Nanobody substitutions against a Neisseria periplasmic protein

The target is a periplasmic protein from Neisseria, possibly a single domain of it. Its binding site combines a helical face, a strand at the end of the chain and the neighbouring loops.

Target sequence: MNKRTGTVFLTVLSLVLSPMAVSKEKSINIAEDTSGLPAALSENLARTSLSMGVKEPVNIRSSNEGGNRYAVVSGSSSTSCKIKLSKDDQPKILGVSCK

Starting binder, a nanobody of 119 residues: QVQLVESGGGVVQPGRSLRLSCAASGFTDRIYLMGWYRQAPGKQRELVAYISAISGSTRYADSVKGRFTISRDNSKNTMYLQMNSLKPEDTAVYYCARLNFGYLASFYWGQGTQVTVSS

This is the structural model for those sequences.
């Protein structure tokens, strides 16, 4: 009596995972965010800043200089990024400068 | 459709030079930041240099400062990276990148070009 045909179980299991899970972006370790910006924008600025040399954990704060609105993103490296924002209630990114 | 195409990679001996090019196409005529990133096997992608399309301001990673020069030719919509005094630790895939602004910042990436500096 032979019946090495358990392959059917594995096939059914494979089909359960047919819809490919969308790649998840890594969550960013934000230690503090005092900017008051919408969460989606704060995360976007943090991710942009990581790509430009800032290292986690990330801190985000507001700054006003010379009548201009900025977000400042810093972290554990010596790099920090200053992001110029419009003054609208829904701000737009006008530029990024990192040091 | 937007596209960034790198070229100019190769295999060179230490101390030699290479020049990378990045041709951009399909973008609207607003270019705010463009740059070069690199990734060695098993390592994270790291910033090498960037240039503001508006002001022309440049910034370099400390490891390449004084050896690499980023530049743009507006008439050809092309960015360059002149790499002098190459070292084995410069071995990596080099990626052209463009950072667009607006309500959210967005990165666009090329496919990469290999640079190998044999010791």
């Amino acid at each position: 009596m032979n019946k090495r045909t358990g392959t059917v179980f594995l096939t059914v299991l494979s089909l359960v995972l047919s819809p490919m899970a969308v790649s998840k972006e890594k969550s960013i370790n934000i230690a503090e965010d005092t900017s008051g910006l919408p969460a989606a924008l704060s995360e976007n600025l943090a991710r942009t800043s990581l790509s430009m040399g800032v290292k986690e954990p990330v801190n985000i704060r507001s700054s006003n200089e010379g009548g201009n609105r900025y977000a400042v993103v810093s972290g554990s490296s010596s790099t920090s990024c200053k992001i110029k924002l419009s003054k609208d209630d829904q701000p737009k990114i006008l530029g990024v400068s990192c040091k | 459709q937007v596209q960034l195409v790198e070229s100019g990679g190769g295999v060179v001996q230490p101390g030699r030079s290479l020049r990378l090019s990045c041709a951009a196409s399909g973008f609207t005529d607003r270019i705010y930041l463009m740059g070069w990133y690199r990734q060695a096997p098993g390592k994270q992608r790291e910033l090498v240099a960037y240039i503001s399309a508006i002001s022309g301001s440049t910034r370099y990673a400390d490891s390449v400062k004084g050896r690499f020069t980023i530049s743009r030719d507006n008439s050809k919509n092309t960015m360059y990276l002149q790499m002098n005094s190459l070292k084995p630790e410069d071995t990596a895939v080099y990626y052209c990148a463009r950072l667009n602004f607006g309500y959210l910042a967005s990165f666009y990436w090329g496919q990469g070009t290999q640079v190998t500096v044999s010791s």

The target's helical face includes L41, N44, T48, S51 and M52, while a loop from Q90 to I93 leads into the strand, L94 to K99. All structures and outcomes here come from computation, not from experiment. Each candidate makes one substitution in the running best, initially the starting binder.

What does G102S do in the binder's CDR3, where glycine forms a backbone-to-backbone hydrogen bond with target I93? It scores below the running best. The candidate cannot be placed reliably on the target, but even a small side chain may disturb this close approach of backbones.

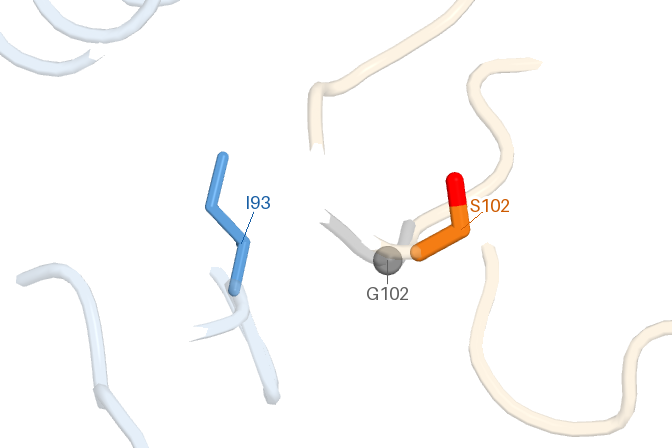
G102S beside target I93, with the old side chain in gray, the new in orange and the target in blue. Only one of the repeated predictions is pictured each time, with dashes for its possible hydrogen bonds; only those that persist from model to model count as bonds in the text.

How does A105Q fare, replacing a CDR3 alanine that rests on target T48 and hydrogen-bonds through its backbone to N44? It is expected to hurt badly. No dependable structure emerges, though glutamine is plausibly too long for a position so near the helix.

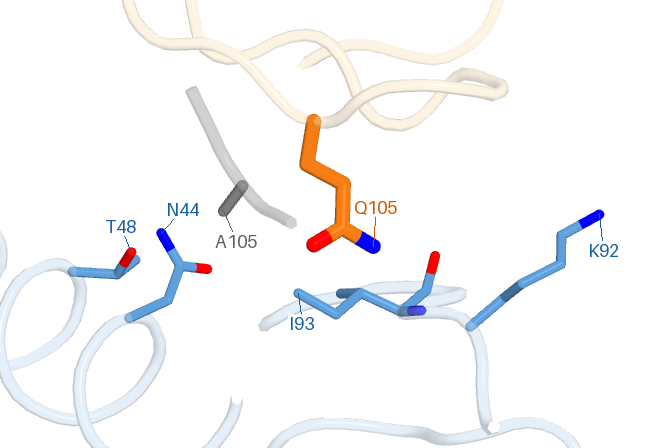
A105Q overlaid on the earlier design's pose, with target N44, T48, K92 and I93.

What about G102M, at the glycine bonded to target I93? This candidate scores far below the running best, and its placement is uncertain. Methionine costs more than serine did, which suggests that space is limited here.

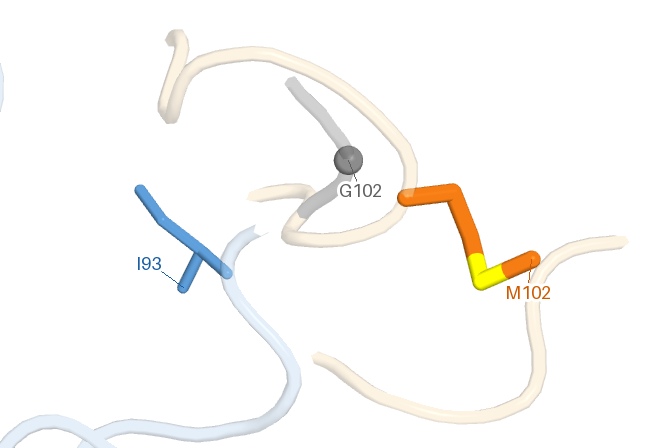
G102M beside target I93.

What follows from L99K, at a CDR3 leucine lying against target T48? The score falls far below that of the running best. The new contacts are unresolved; a likely cost is putting a charge where a nonpolar side chain was sheltered from water.

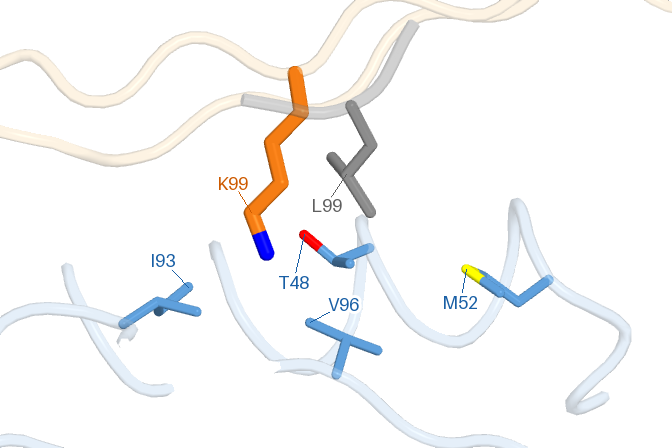
L99K with target T48, M52, I93 and V96.

Binder Y50, in CDR2, leans on target M52 and hydrogen-bonds to the backbone of C98, so what does Y50A do? It is expected to hurt severely. The model settles on no clear arrangement, but alanine has neither the ring nor the hydroxyl that probably sustain those contacts.

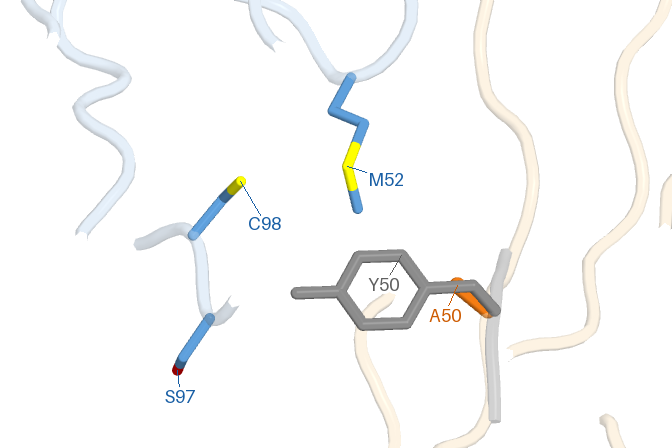
Y50A overlaid on the earlier design's pose, with target M52, S97 and C98.

What does S52Q do at a CDR2 serine with no consistent target contact? It scores above the starting binder and becomes the running best. The glutamine hydrogen-bonds to the backbone of target V96, and binder Y103 gains contact with target Q90. The longer side chain probably reaches a polar group on the strand that serine could not.

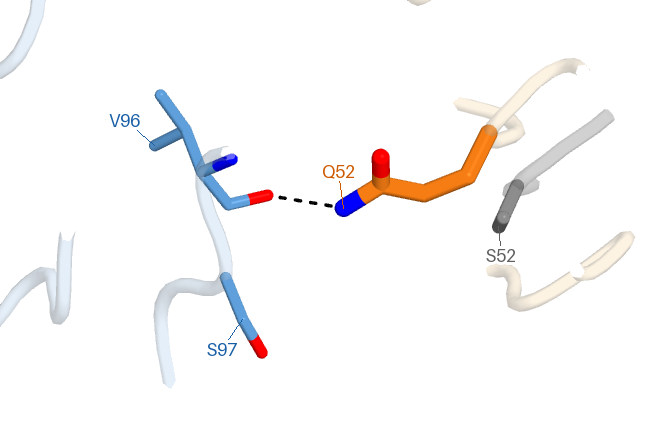
S52Q with target V96 and S97.

How does D29L fare, at a CDR1 aspartate that has no lasting contact with the target? It is expected to help, and joins S52Q in the running best. Leucine makes no lasting contact either, but packing is gained elsewhere: binder L99 with target V96, binder F101 with target L94, and binder F107 with target M52. The effect may be indirect, and the contacts do not explain how it arises.

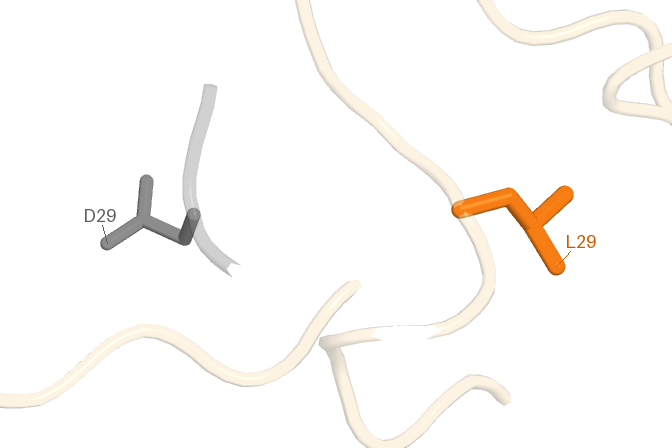
D29L with the old binder overlaid on the new pose and no target residue near enough to draw.

What happens with Y103S, at a CDR3 tyrosine resting against target K92? The candidate scores far below the running best and yields no trustworthy structure. Serine keeps a hydroxyl, so the missing ring, which can lie along the carbon chain of a lysine, is the likelier loss.

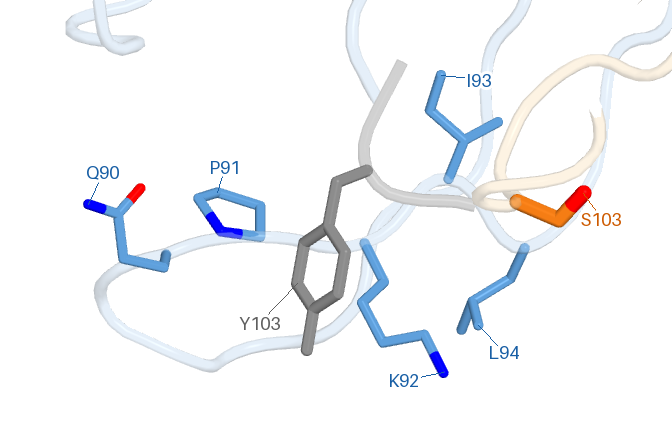
Y103S overlaid on the earlier design's pose, with target Q90 through L94.

What does Y50V do at the tyrosine that meets target M52 and the backbone of C98? A large drop puts it below the running best, with its position on the target unclear. Valine is hydrophobic, but like alanine it is short and has no side-chain hydrogen bond to offer, so it probably cannot link helix and strand.

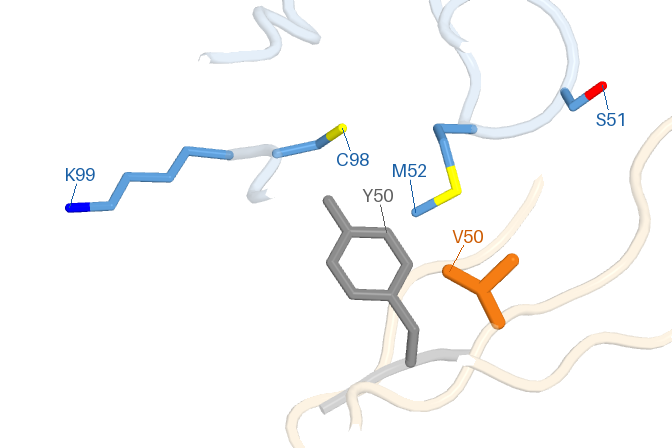
Y50V with target S51, M52, C98 and K99.

What comes of L33Y, at a CDR1 leucine touching target M52? It is expected to hurt greatly. The tyrosine contacts target V96 and hydrogen-bonds to its backbone, but the binder shifts. Binder L99 trades target V96 for M52, while binder F101 and F107 lose target L94 and M52 respectively. The new bond apparently does not repay the disturbed packing.

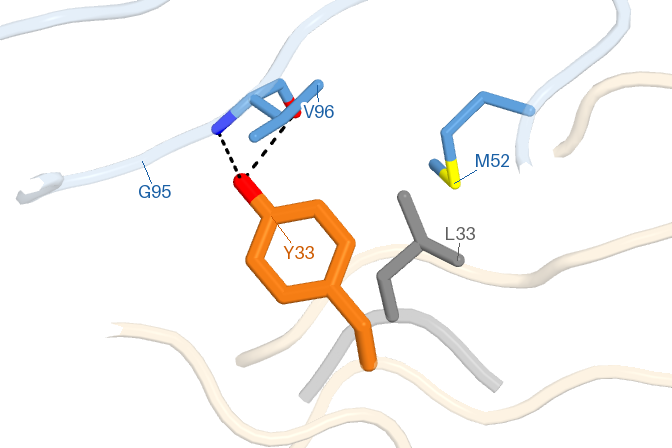
L33Y with target M52, G95 and V96.

How does Y103R compare, replacing the tyrosine against target K92? It scores far below the running best. Its contacts cannot be assigned with confidence, but it gives up the aromatic ring, and its positive charge may also repel the lysine.

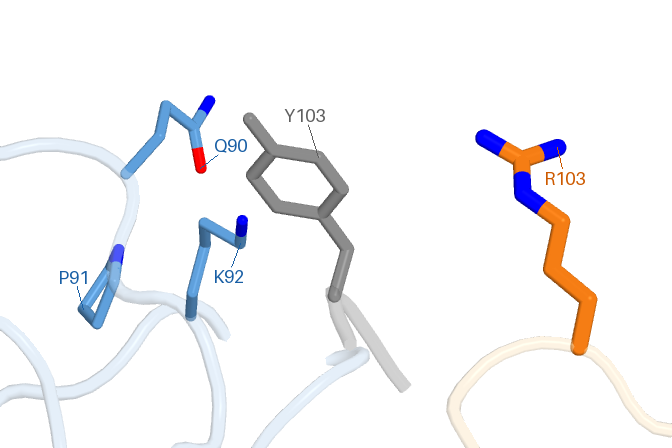
Y103R overlaid on the earlier design's pose, with target Q90, P91 and K92.

What about L99R, at the leucine that now sits against target V96? This substitution is expected to hurt heavily, and the complex is poorly defined. Together with the lysine result, it suggests that a long, charged side chain does not suit this largely nonpolar spot.

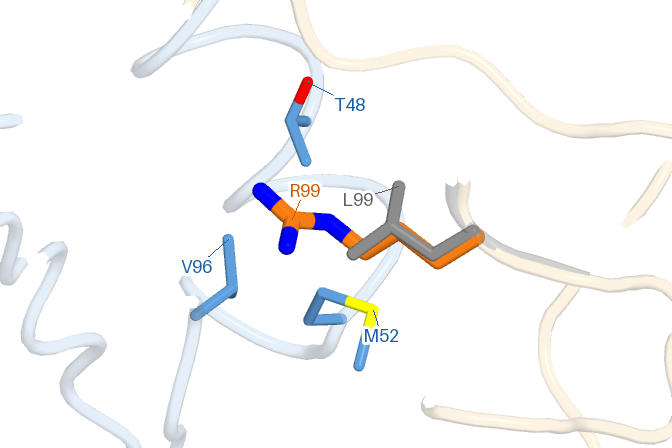
L99R overlaid on the earlier design's pose, with target T48, M52 and V96.

What is the effect of G102I on the glycine paired with the backbone of target I93? The candidate scores far below the running best, without a reliable placement. Serine, methionine and isoleucine all trail glycine, whose small size or unusual backbone freedom is probably needed.

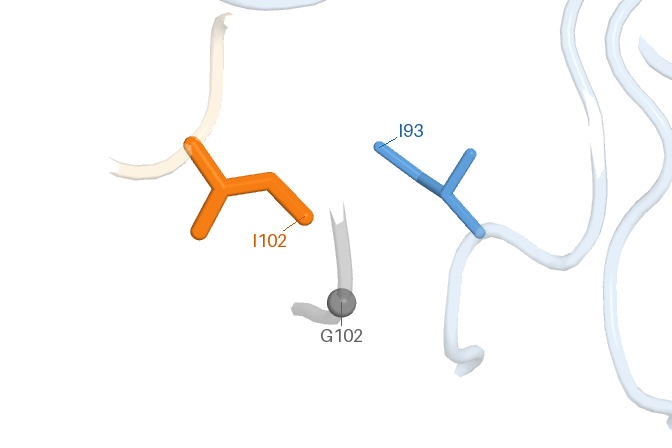
G102I overlaid on the earlier design's pose, with target I93.

How does Y103E fare, putting glutamate in place of the tyrosine beside target K92? It is expected to hurt badly. A salt bridge is conceivable, but no dependable structure supports one. With neutral, positive and negative replacements all losing, ring packing seems to matter more than charge.

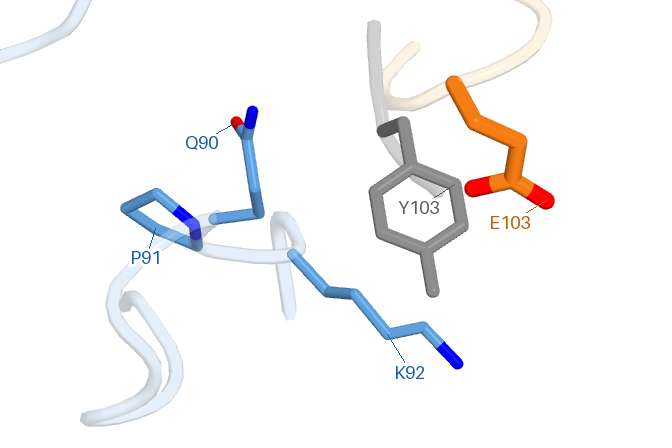
Y103E overlaid on the earlier design's pose, with target Q90, P91 and K92.

Binder L104, in CDR3, covers target L41 and N44, so what does L104D do? It scores far below the running best. The new geometry is uncertain, but a short, charged aspartate is probably a poor partner for the target's leucine.

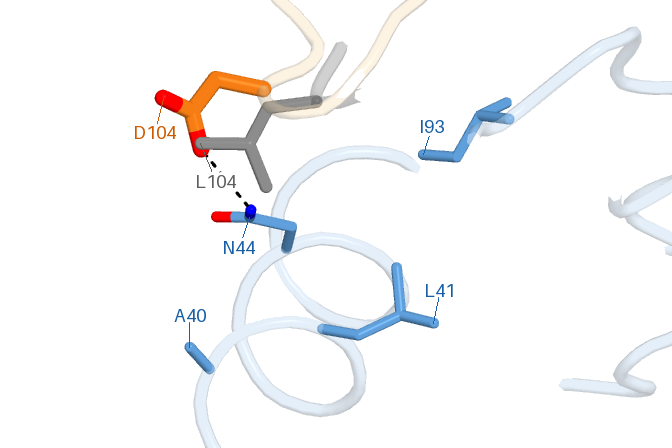
L104D with target A40, L41, N44 and I93.

What results from A105P, at the alanine that touches target T48 and bonds through its backbone to N44? It is expected to hurt greatly. Proline touches N44 but keeps neither that bond nor the T48 contact, and the binder moves. The backbone of binder Y103 now bonds to target N44, while binder L99 loses target V96 and binder F101 loses target L94 and G95. Proline's rigid ring and lack of a backbone NH probably reshape the loop.

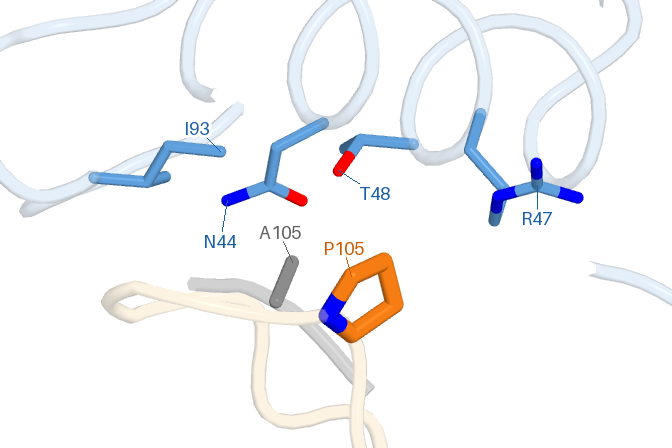
A105P with target N44, R47, T48 and I93.

What does F101L do at a CDR3 phenylalanine lying along target I93, L94, G95 and V96? It scores above the running best and is carried forward. Leucine keeps only target I93 and G95, and binder F107 loses target M52. The contacts do not explain the gain, although a smaller hydrophobic side chain may fit the strand more easily.

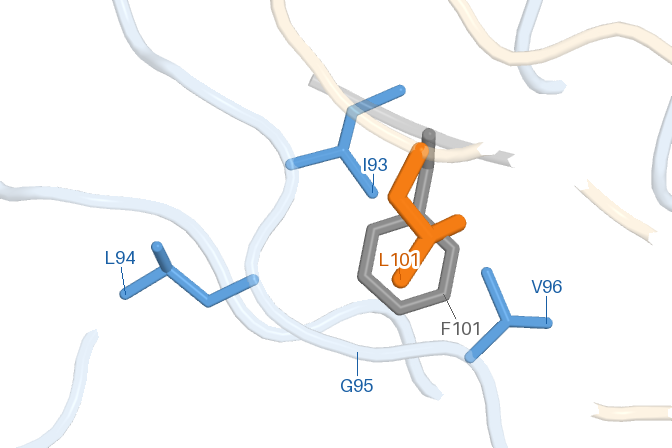
F101L with target I93, L94, G95 and V96.

The best design overall carries D29L, S52Q and F101L. It scores far above the starting binder, and its interface is predicted with confidence.

Final sequence: QVQLVESGGGVVQPGRSLRLSCAASGFTLRIYLMGWYRQAPGKQRELVAYIQAISGSTRYADSVKGRFTISRDNSKNTMYLQMNSLKPEDTAVYYCARLNLGYLASFYWGQGTQVTVSS

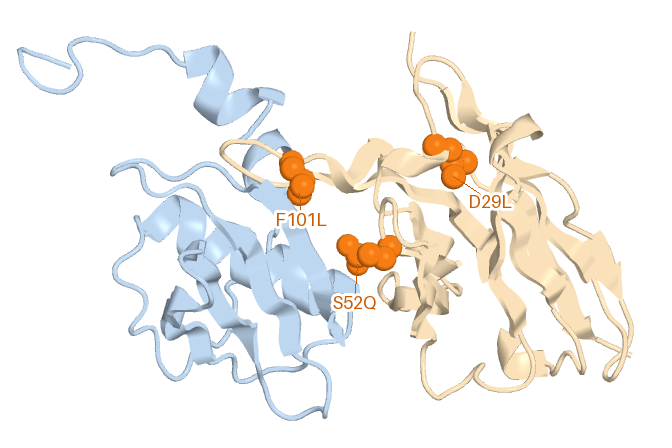
The whole final complex, with the target in pale blue, the binder in pale orange and side chains that differ from the start as orange spheres.

What does this target want from a binder? The predictions favor one that spans helix and strand, combining nonpolar packing with hydrogen bonds to the target's backbone. In CDR2, that means tyrosine at 50 to link target M52 and C98, and glutamine at 52 to reach target V96. In CDR1, leucine is preferred over tyrosine at 33, against target M52, and over aspartate at 29, for unclear reasons.

In CDR3, they favor leucine at 99 against target T48 and V96, leucine at 101 against target I93 and G95, and glycine at 102 for the backbone bond to I93. Tyrosine at 103 covers the target's Q90 to K92 loop, while leucine at 104 and alanine at 105 fit the helix. Binder Y37 and F107 also meet target S51, binder L47 meets target M52, and binder R59 meets target K99, but no candidate tests these positions.

The predictions disfavor charge at binder positions 99 and 104, loss of the tyrosines at 50 and 103, a side chain at 102, and bulk or proline at 105. An added contact is not expected to help if it displaces the packing around it.